The binder covered a largely hydrophobic surface of the preprotein translocase subunit SecB from Hallerella, formed by helices, the edge of a sheet and the N-terminal loop. It was a 67-residue minibinder with two helices joined by a loop. All structures and binding effects described here were predicted by a model, and none was measured in an experiment.

Target sequence: MEAQAPAFSLKRYWFDDIVLTSKGFVPNENIRVDFGPKCIFSKSSHSAILEVTFTASTGSVEKPFFRVKCCGEYVFGESVKTVSDIPDFFYANGIAIIYPYLRAYVSLVSQQANFGCAIILPLSNLSGIKDFVKKNTTEID

Starting binder: MPSARERRRARKRRLLRELQRREDALAQYVMDAQGAEGRPLTEEDFEDVEDALEEIQELAERIARIQ

Predicted starting complex, target first:
Amino acid sequence: MEAQAPAFSLKRYWFDDIVLTSKGFVPNENIRVDFGPKCIFSKSSHSAILEVTFTASTGSVEKPFFRVKCCGEYVFGESVKTVSDIPDFFYANGIAIIYPYLRAYVSLVSQQANFGCAIILPLSNLSGIKDFVKKNTTEID
Amino acid sequence: MPSARERRRARKRRLLRELQRREDALAQYVMDAQGAEGRPLTEEDFEDVEDALEEIQELAERIARIQ
Repeated sequence: MEAQAPAFSLKRYWFDDIVLTSKGFVPNENIRVDFGPKCIFSKSSHSAILEVTFTASTGSVEKPFFRVKCCGEYVFGESVKTVSDIPDFFYANGIAIIYPYLRAYVSLVSQQANFGCAIILPLSNLSGIKDFVKKNTTEID
Repeated sequence: MPSARERRRARKRRLLRELQRREDALAQYVMDAQGAEGRPLTEEDFEDVEDALEEIQELAERIARIQ
């Protein structure tokens, strides 16, 4: 399908606040994964940074062995001037755009760390992240 | 004559570039699917995304096994 100009576009993405440690990792325990989305809108730049913080833990969610923040900077059209102008579908679609980068990063890094913490995020996590954002859309200024 | 280590490194670099290309293509697909006026992604769009994610995951796993 020939592309139409999108309602918003991903300008860039990056990973930040990366921690991976064998401390607190308990072999042969179930790994709990958690996602924390956050959005920061800039009026002056007509852009938003959508952040998804991934954490993985065994035992205590307060002591994750793996944390990484996946950030996507999105540029909007001129009609989006304040956080209230951001269309609701942005939050779900924006996460769908950066989730593949995060999923591949987590899989590659955890496997290469070679201390037994390999993590492969299932496809159901994409569906869960989408639903979470739709239910808990956050306006940040 | 390249050593086995040099061949593994070259293969890994090529696969990492391919991984990046596939990730970027999927991101562009999602941006294009919403159209100029903007719309929520459809169920069919998410199925396409999930199919591509499986391929990306298989490639990432292959890269991770190159030591």

Each candidate was made from, and compared with, the best design up to that point, called the reference. Replacements always refer to the binder.

The first candidate was D32S/Q34H, in the first helix. Asp32 had no stable target contact, while Gln34 lay against the target's Phe8 and hydrogen-bonded to its backbone. The candidate underperformed in silico and could not be placed reliably on the target. A shorter, stiffer histidine may have been unable to reproduce the glutamine's contacts, although the two replacements were not separated.

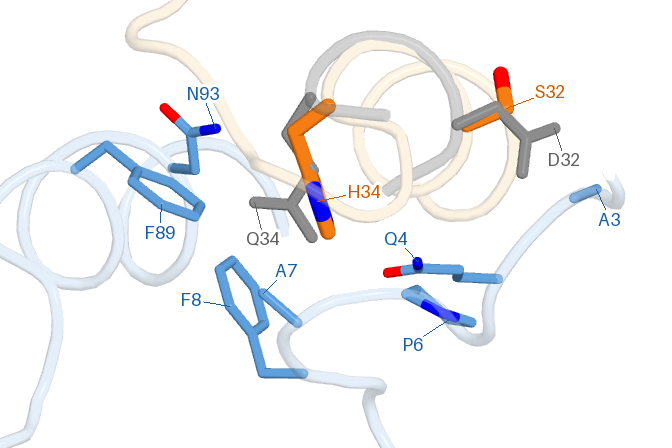
D32S/Q34H near target Ala7, Phe8, Phe89 and Asn93, with old side chains in gray, new ones in orange and target residues in blue. Throughout, dashed lines are the polar contacts of just the one model drawn; a bond that most other predictions lack is treated as absent in the text.

M31E/D32E changed the same aspartate along with Met31, which rested on the target's Ser9, Leu10 and Ile97. The pair was predicted to be severely damaging, and no dependable binding mode emerged. Burying a carboxylate against leucine and isoleucine was the likelier cause.

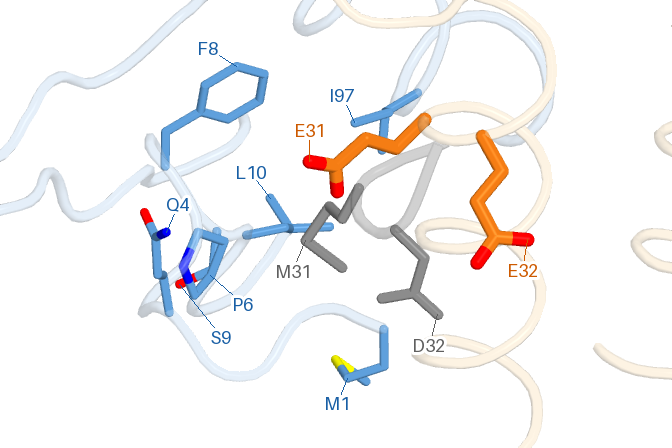
M31E/D32E with target Phe8, Ser9, Leu10 and Ile97.

In the second helix, Q57W replaced a glutamine that hydrogen-bonded to target Arg103 and Ser107 and leaned on Arg103 and Ile120. It was predicted to be deleterious, leaving the binder's position uncertain. The bulky indole probably fitted poorly at a site served by a slender, neutral amide.

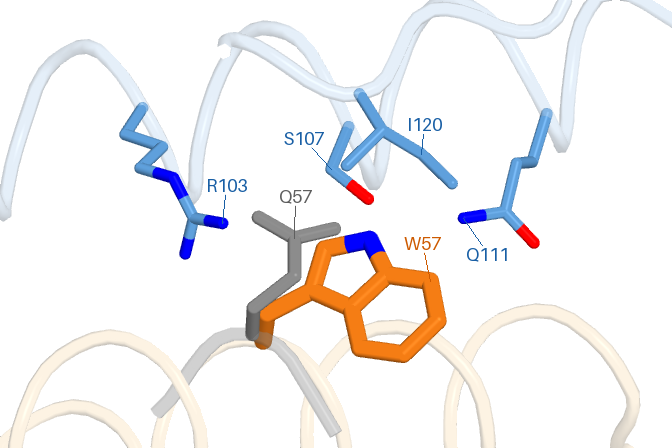
Q57W with target Arg103, Ser107, Gln111 and Ile120.

L53A/A64E altered two residues of that helix. Leu53 sat among the target's Tyr99, Pro100 and Leu123, with a backbone hydrogen bond to Arg103, and Ala64 touched Gln111. The candidate was far less likely to bind, by the model, which found no convincing arrangement. Lost hydrophobic bulk at 53, added size and charge at 64, or both could have been responsible.

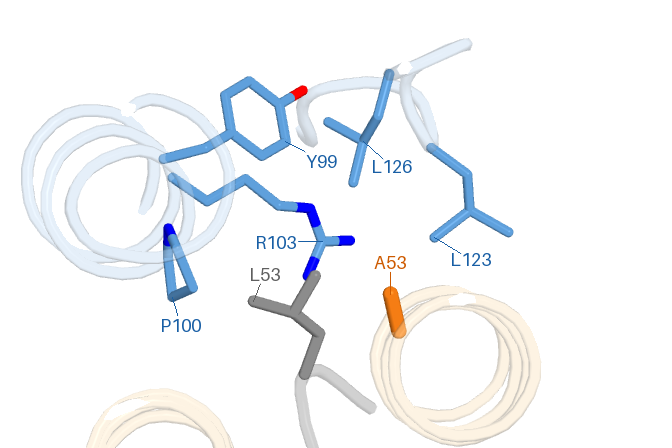
L53A with target Tyr99, Pro100, Arg103 and Leu123.

Q34M/E50Y replaced the glutamine beside target Phe8 and a second-helix glutamate lying on target Leu123. It outperformed the starting design in silico and became the reference. Met34 gave up the hydrogen bond but nestled against Ala7, Phe8 and Phe89. Tyr50 kept the Leu123 contact and added a hydrogen bond to the backbone of Ser124. Both plausibly matched their nonpolar surroundings better, but neither was tested alone.

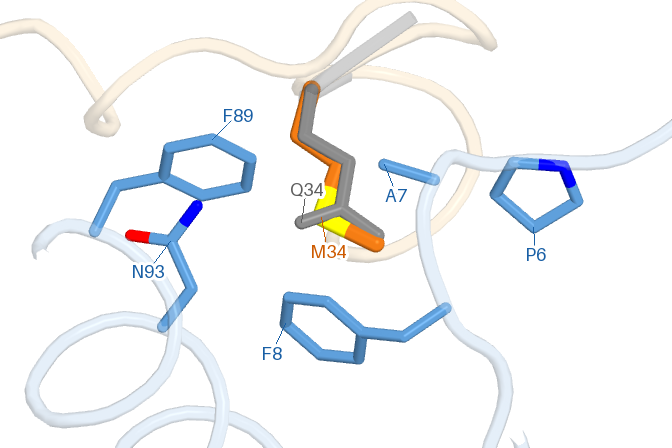
Q34M with target Ala7, Phe8, Phe89 and Asn93.

A36G removed the methyl group of a loop residue that only grazed the target's Ala5, Pro6 and Ala7. The change was predicted to be neutral and was not kept. Glycine brushed the same stretch and Gln4, suggesting that the methyl contributed little.

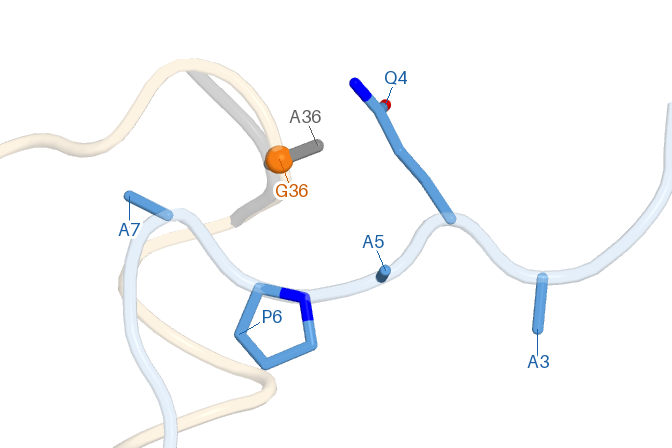
A36G beside target Gln4, Ala5, Pro6 and Ala7.

F46Y added a hydroxyl to a second-helix phenylalanine in faint contact with target Ala96 and Leu126. This single replacement was predicted to be advantageous and was carried forward. Tyr46 settled against Leu126 and Lys130. Its ring could cover the leucine, while its polar tip was presumably more comfortable near lysine and solvent.

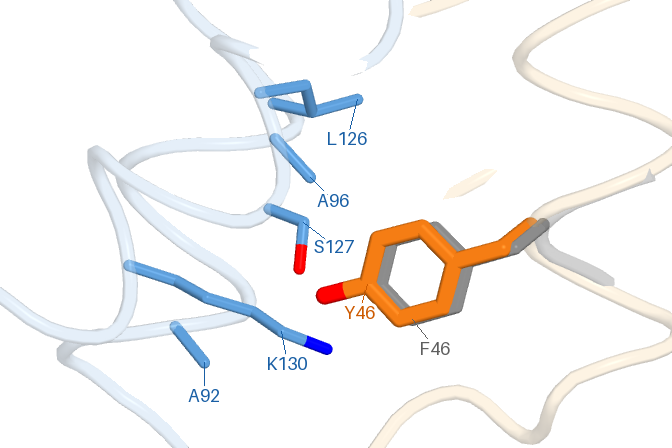
F46Y with target Ala96, Leu126 and Lys130.

A27V/L53H changed the first-helix alanine facing target Tyr101 and the leucine lying on Pro100 and Leu123. The result was expected to be a much weaker binder, and its docking was unresolved. Branched valine may have crowded Tyr101, and histidine, like alanine before it, may have failed to supply leucine's nonpolar surface.

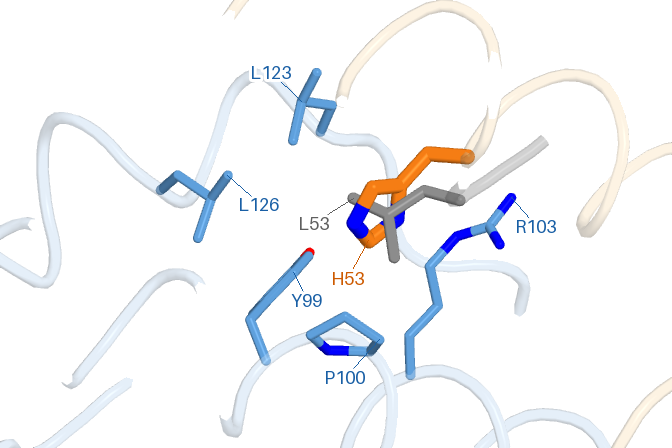
L53H with target Tyr99, Pro100, Arg103 and Leu123.

Y46Q/Q57M replaced the tyrosine on target Leu126 and Lys130 and the glutamine that touched Arg103 and Ile120 and bonded to Ser107. It underperformed by a wide margin in silico, with no trustworthy complex. An aromatic ring and a hydrogen-bonding amide were removed together, so their separate costs remained unknown.

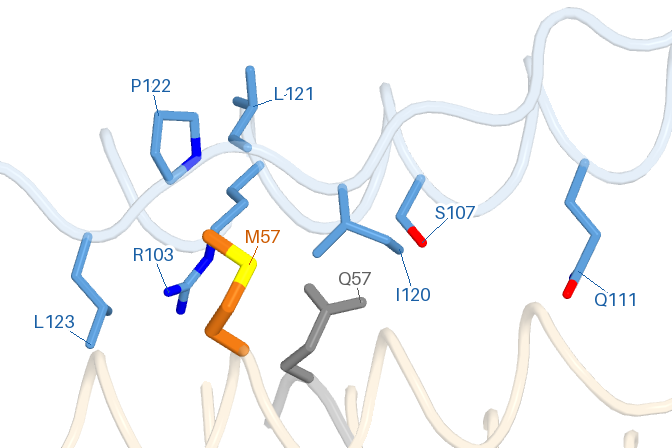
Q57M with target Arg103, Ser107, Ile120 and Leu123.

L41F/R65Q involved the loop and the end of the second helix. Leu41 lay against target Asn93 and hydrogen-bonded to it through its own backbone, whereas Arg65 had no lasting contact. The pair was predicted to be strongly deleterious, and the model could not settle on a placement. A rigid ring at 41 may have pushed the loop away from Asn93.

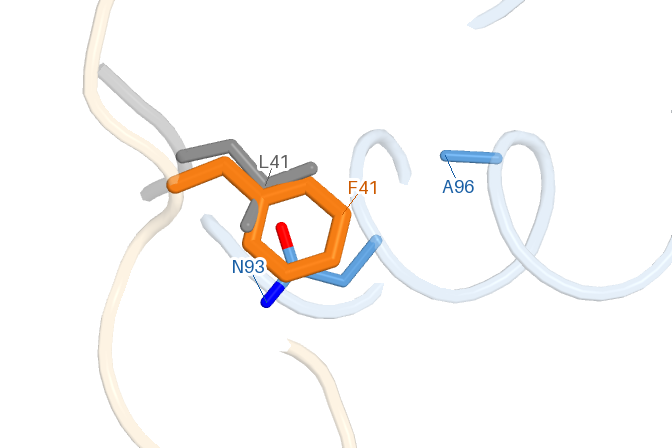
L41F with target Asn93 and Ala96.

R39Q/Y46E changed Arg39, whose backbone also bonded to target Asn93, and Tyr46, which rested on Leu126 and Lys130. Binding was much less likely, by the model, and no reliable geometry was obtained. Glutamine could in principle keep a backbone bond, which pointed to the lost ring at 46, though arginine may also have supported the loop.

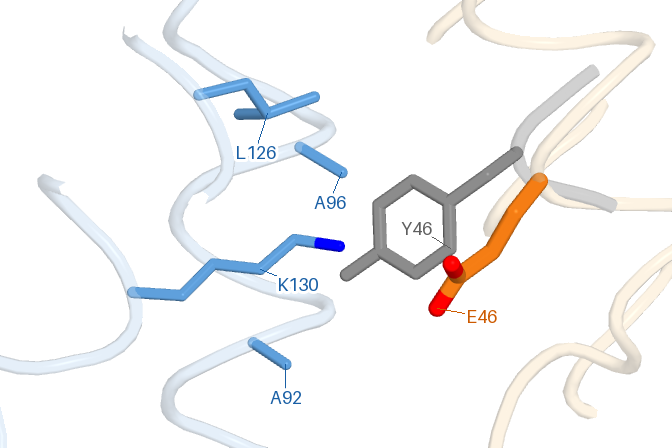
Y46E with target Ala92, Ala96, Leu126 and Lys130.

A36G was then applied to the Tyr46-containing reference, in which Ala36 contacted target Gln4. It was predicted to be tolerated, without a clear gain or loss, and the reference stood. Gly36 only skimmed Gln4 through Ala7, again consistent with a peripheral position.

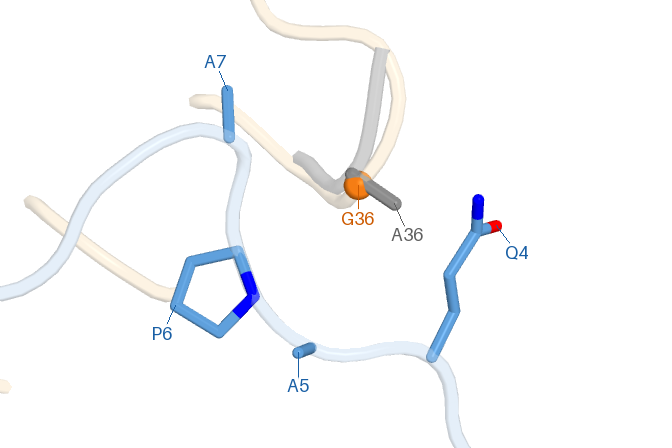
A36G alongside the target's Gln4 to Ala7.

Y46E/Q57D put acidic residues in place of the tyrosine next to target Leu126 and Lys130 and the glutamine among Arg103, Ser107 and Ile120. It was predicted to be highly damaging. Asp57 formed a salt bridge with Arg103 but lost the Ser107 and Ile120 contacts, and Glu46 held no steady contact at all. Elsewhere, the binder's Met34 shifted from Ala7 to Pro6, and its Ala64 lost a backbone hydrogen bond to Gln112. One charge pair apparently could not offset these losses.

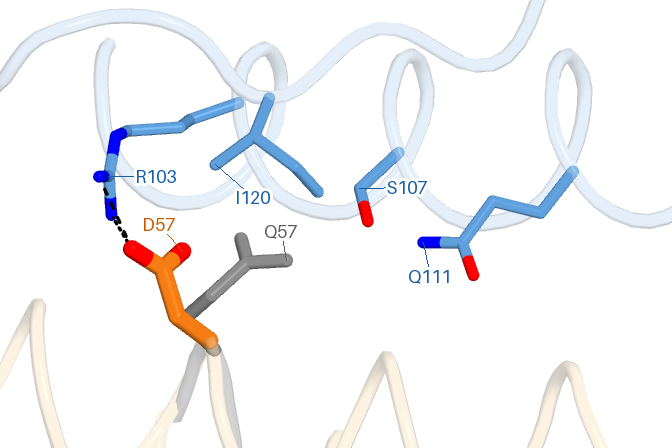
Q57D with target Arg103, Ser107, Gln111 and Ile120.

A60L/E61P changed neighbours in the second helix. Ala60 touched target Leu108, and Glu61 lay at the margins of Ser107, Gln111 and Ile120. The candidate was expected to be a stronger binder and became the reference. Leu60 reached Ala104, Pro61 barely met Gln111, and the binder's Leu53 gained side-chain contact with Arg103, although Ala64 lost its bond to Gln112. Leucine may have filled space against the target helix. Proline usually disturbs helices, and the contacts did not reveal its role.

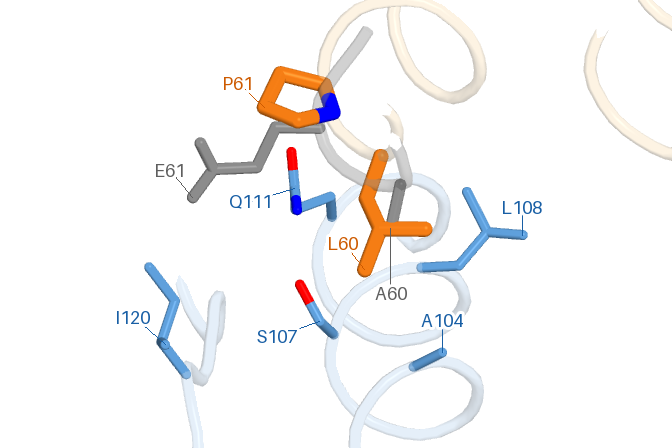
A60L/E61P with target Ala104, Ser107, Leu108 and Gln111.

M34F/L41F introduced rings at Met34, then lodged against target Phe8, Phe89 and Asn93, and at Leu41, also on Asn93. It fell far below the reference in silico and yielded no credible bound structure. Both rings may have crowded Asn93, but L41F had already appeared in a heavy loss, so the effect of Phe34 was unclear.

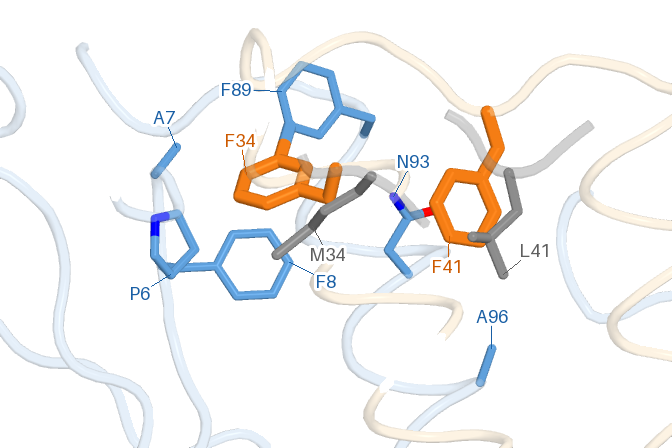
M34F/L41F with target Phe8, Phe89, Asn93 and Ala96.

D24E/V30T made two conservative changes in the first helix, where Asp24 hydrogen-bonded to target Tyr101 and Val30 lay on Ile97. They were predicted to be severely deleterious, and the binder's location became uncertain. The extra methylene may have misaligned the hydrogen bond, or threonine's hydroxyl may have been costly against isoleucine.

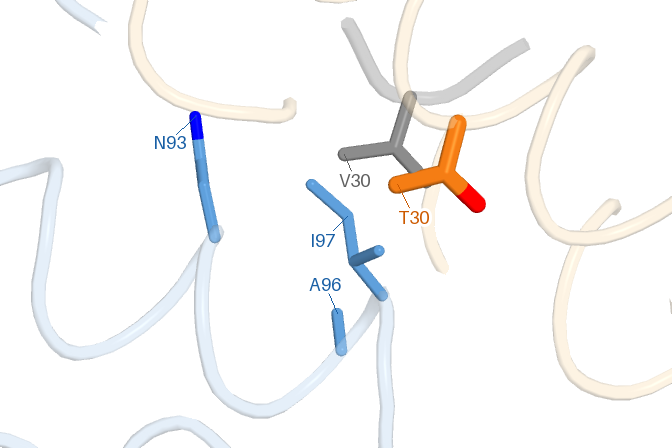
V30T with target Asn93, Ala96 and Ile97.

M34Q/P61E restored two starting residues, replacing the methionine on target Phe8, Phe89 and Asn93 and the proline at the edge of Gln111. This candidate was expected to be a weaker binder and was not adopted. Gln34 kept Phe8 and bonded to Asn93 but left Phe89, while Glu61 just brushed Ile120. The binder's Leu16 gained contact with Leu108, and its Leu19 with Ala104 and Leu108. However, Gly35 and Gln57 lost hydrogen bonds to Ala7 and Ser107, and Ala64 left Gln111. The result suggested that Met34, Pro61 or both contributed to the earlier gains.

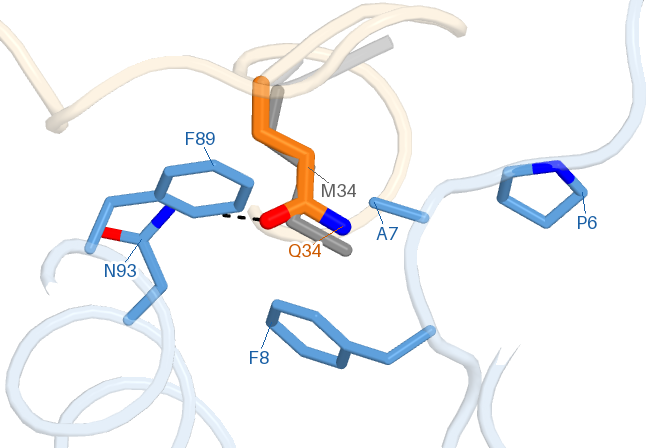
M34Q with target Ala7, Phe8, Phe89 and Asn93.

The best design overall therefore carried Q34M/F46Y/E50Y/A60L/E61P. It was predicted to be a far stronger binder than the starting design, and its interface was modelled with confidence.

Final binder: MPSARERRRARKRRLLRELQRREDALAQYVMDAMGAEGRPLTEEDYEDVYDALEEIQELLPRIARIQ

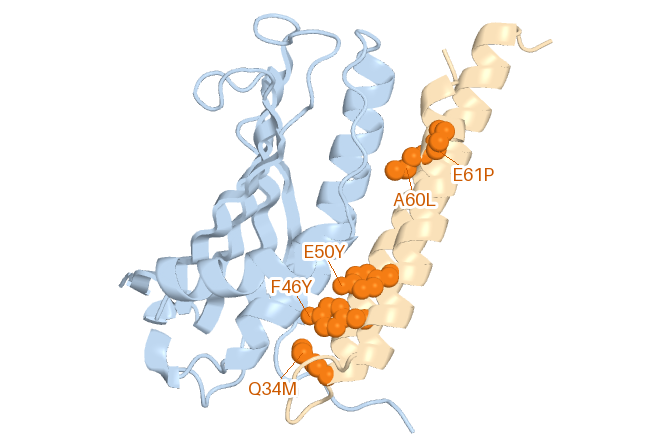
The final complex, with the target in pale blue, the binder in pale orange and side chains that differ from the start as orange spheres.

Taken together, the predictions favored nonpolar side chains of well-matched size along the target's hydrophobic surface. In the first helix, these were a small Ala27 against Tyr101, Val30 and Met31 across Ile97 and Leu10, and a flexible Met34 beside Phe8 and Phe89. In the second, they were tyrosines at 46 and 50 over Leu126 and Leu123, Leu53 on Pro100 and Leu123, Leu60 on Ala104 and a small Ala64 at Gln111. The favored polar anchors were the binder's Asp24 to Tyr101, its neutral Gln57 to Ser107, and the backbones of Arg39 and Leu41 to Asn93. Position 36 accepted either alanine or glycine.

The predictions disfavored charged or polar residues at 30, 31 and 46, alanine or histidine at 53, phenylalanine at 41, and tryptophan, methionine or aspartate at 57, even when aspartate formed a salt bridge. Only F46Y, Q57W and A36G were examined alone, so the other preferences remained inferences from paired replacements.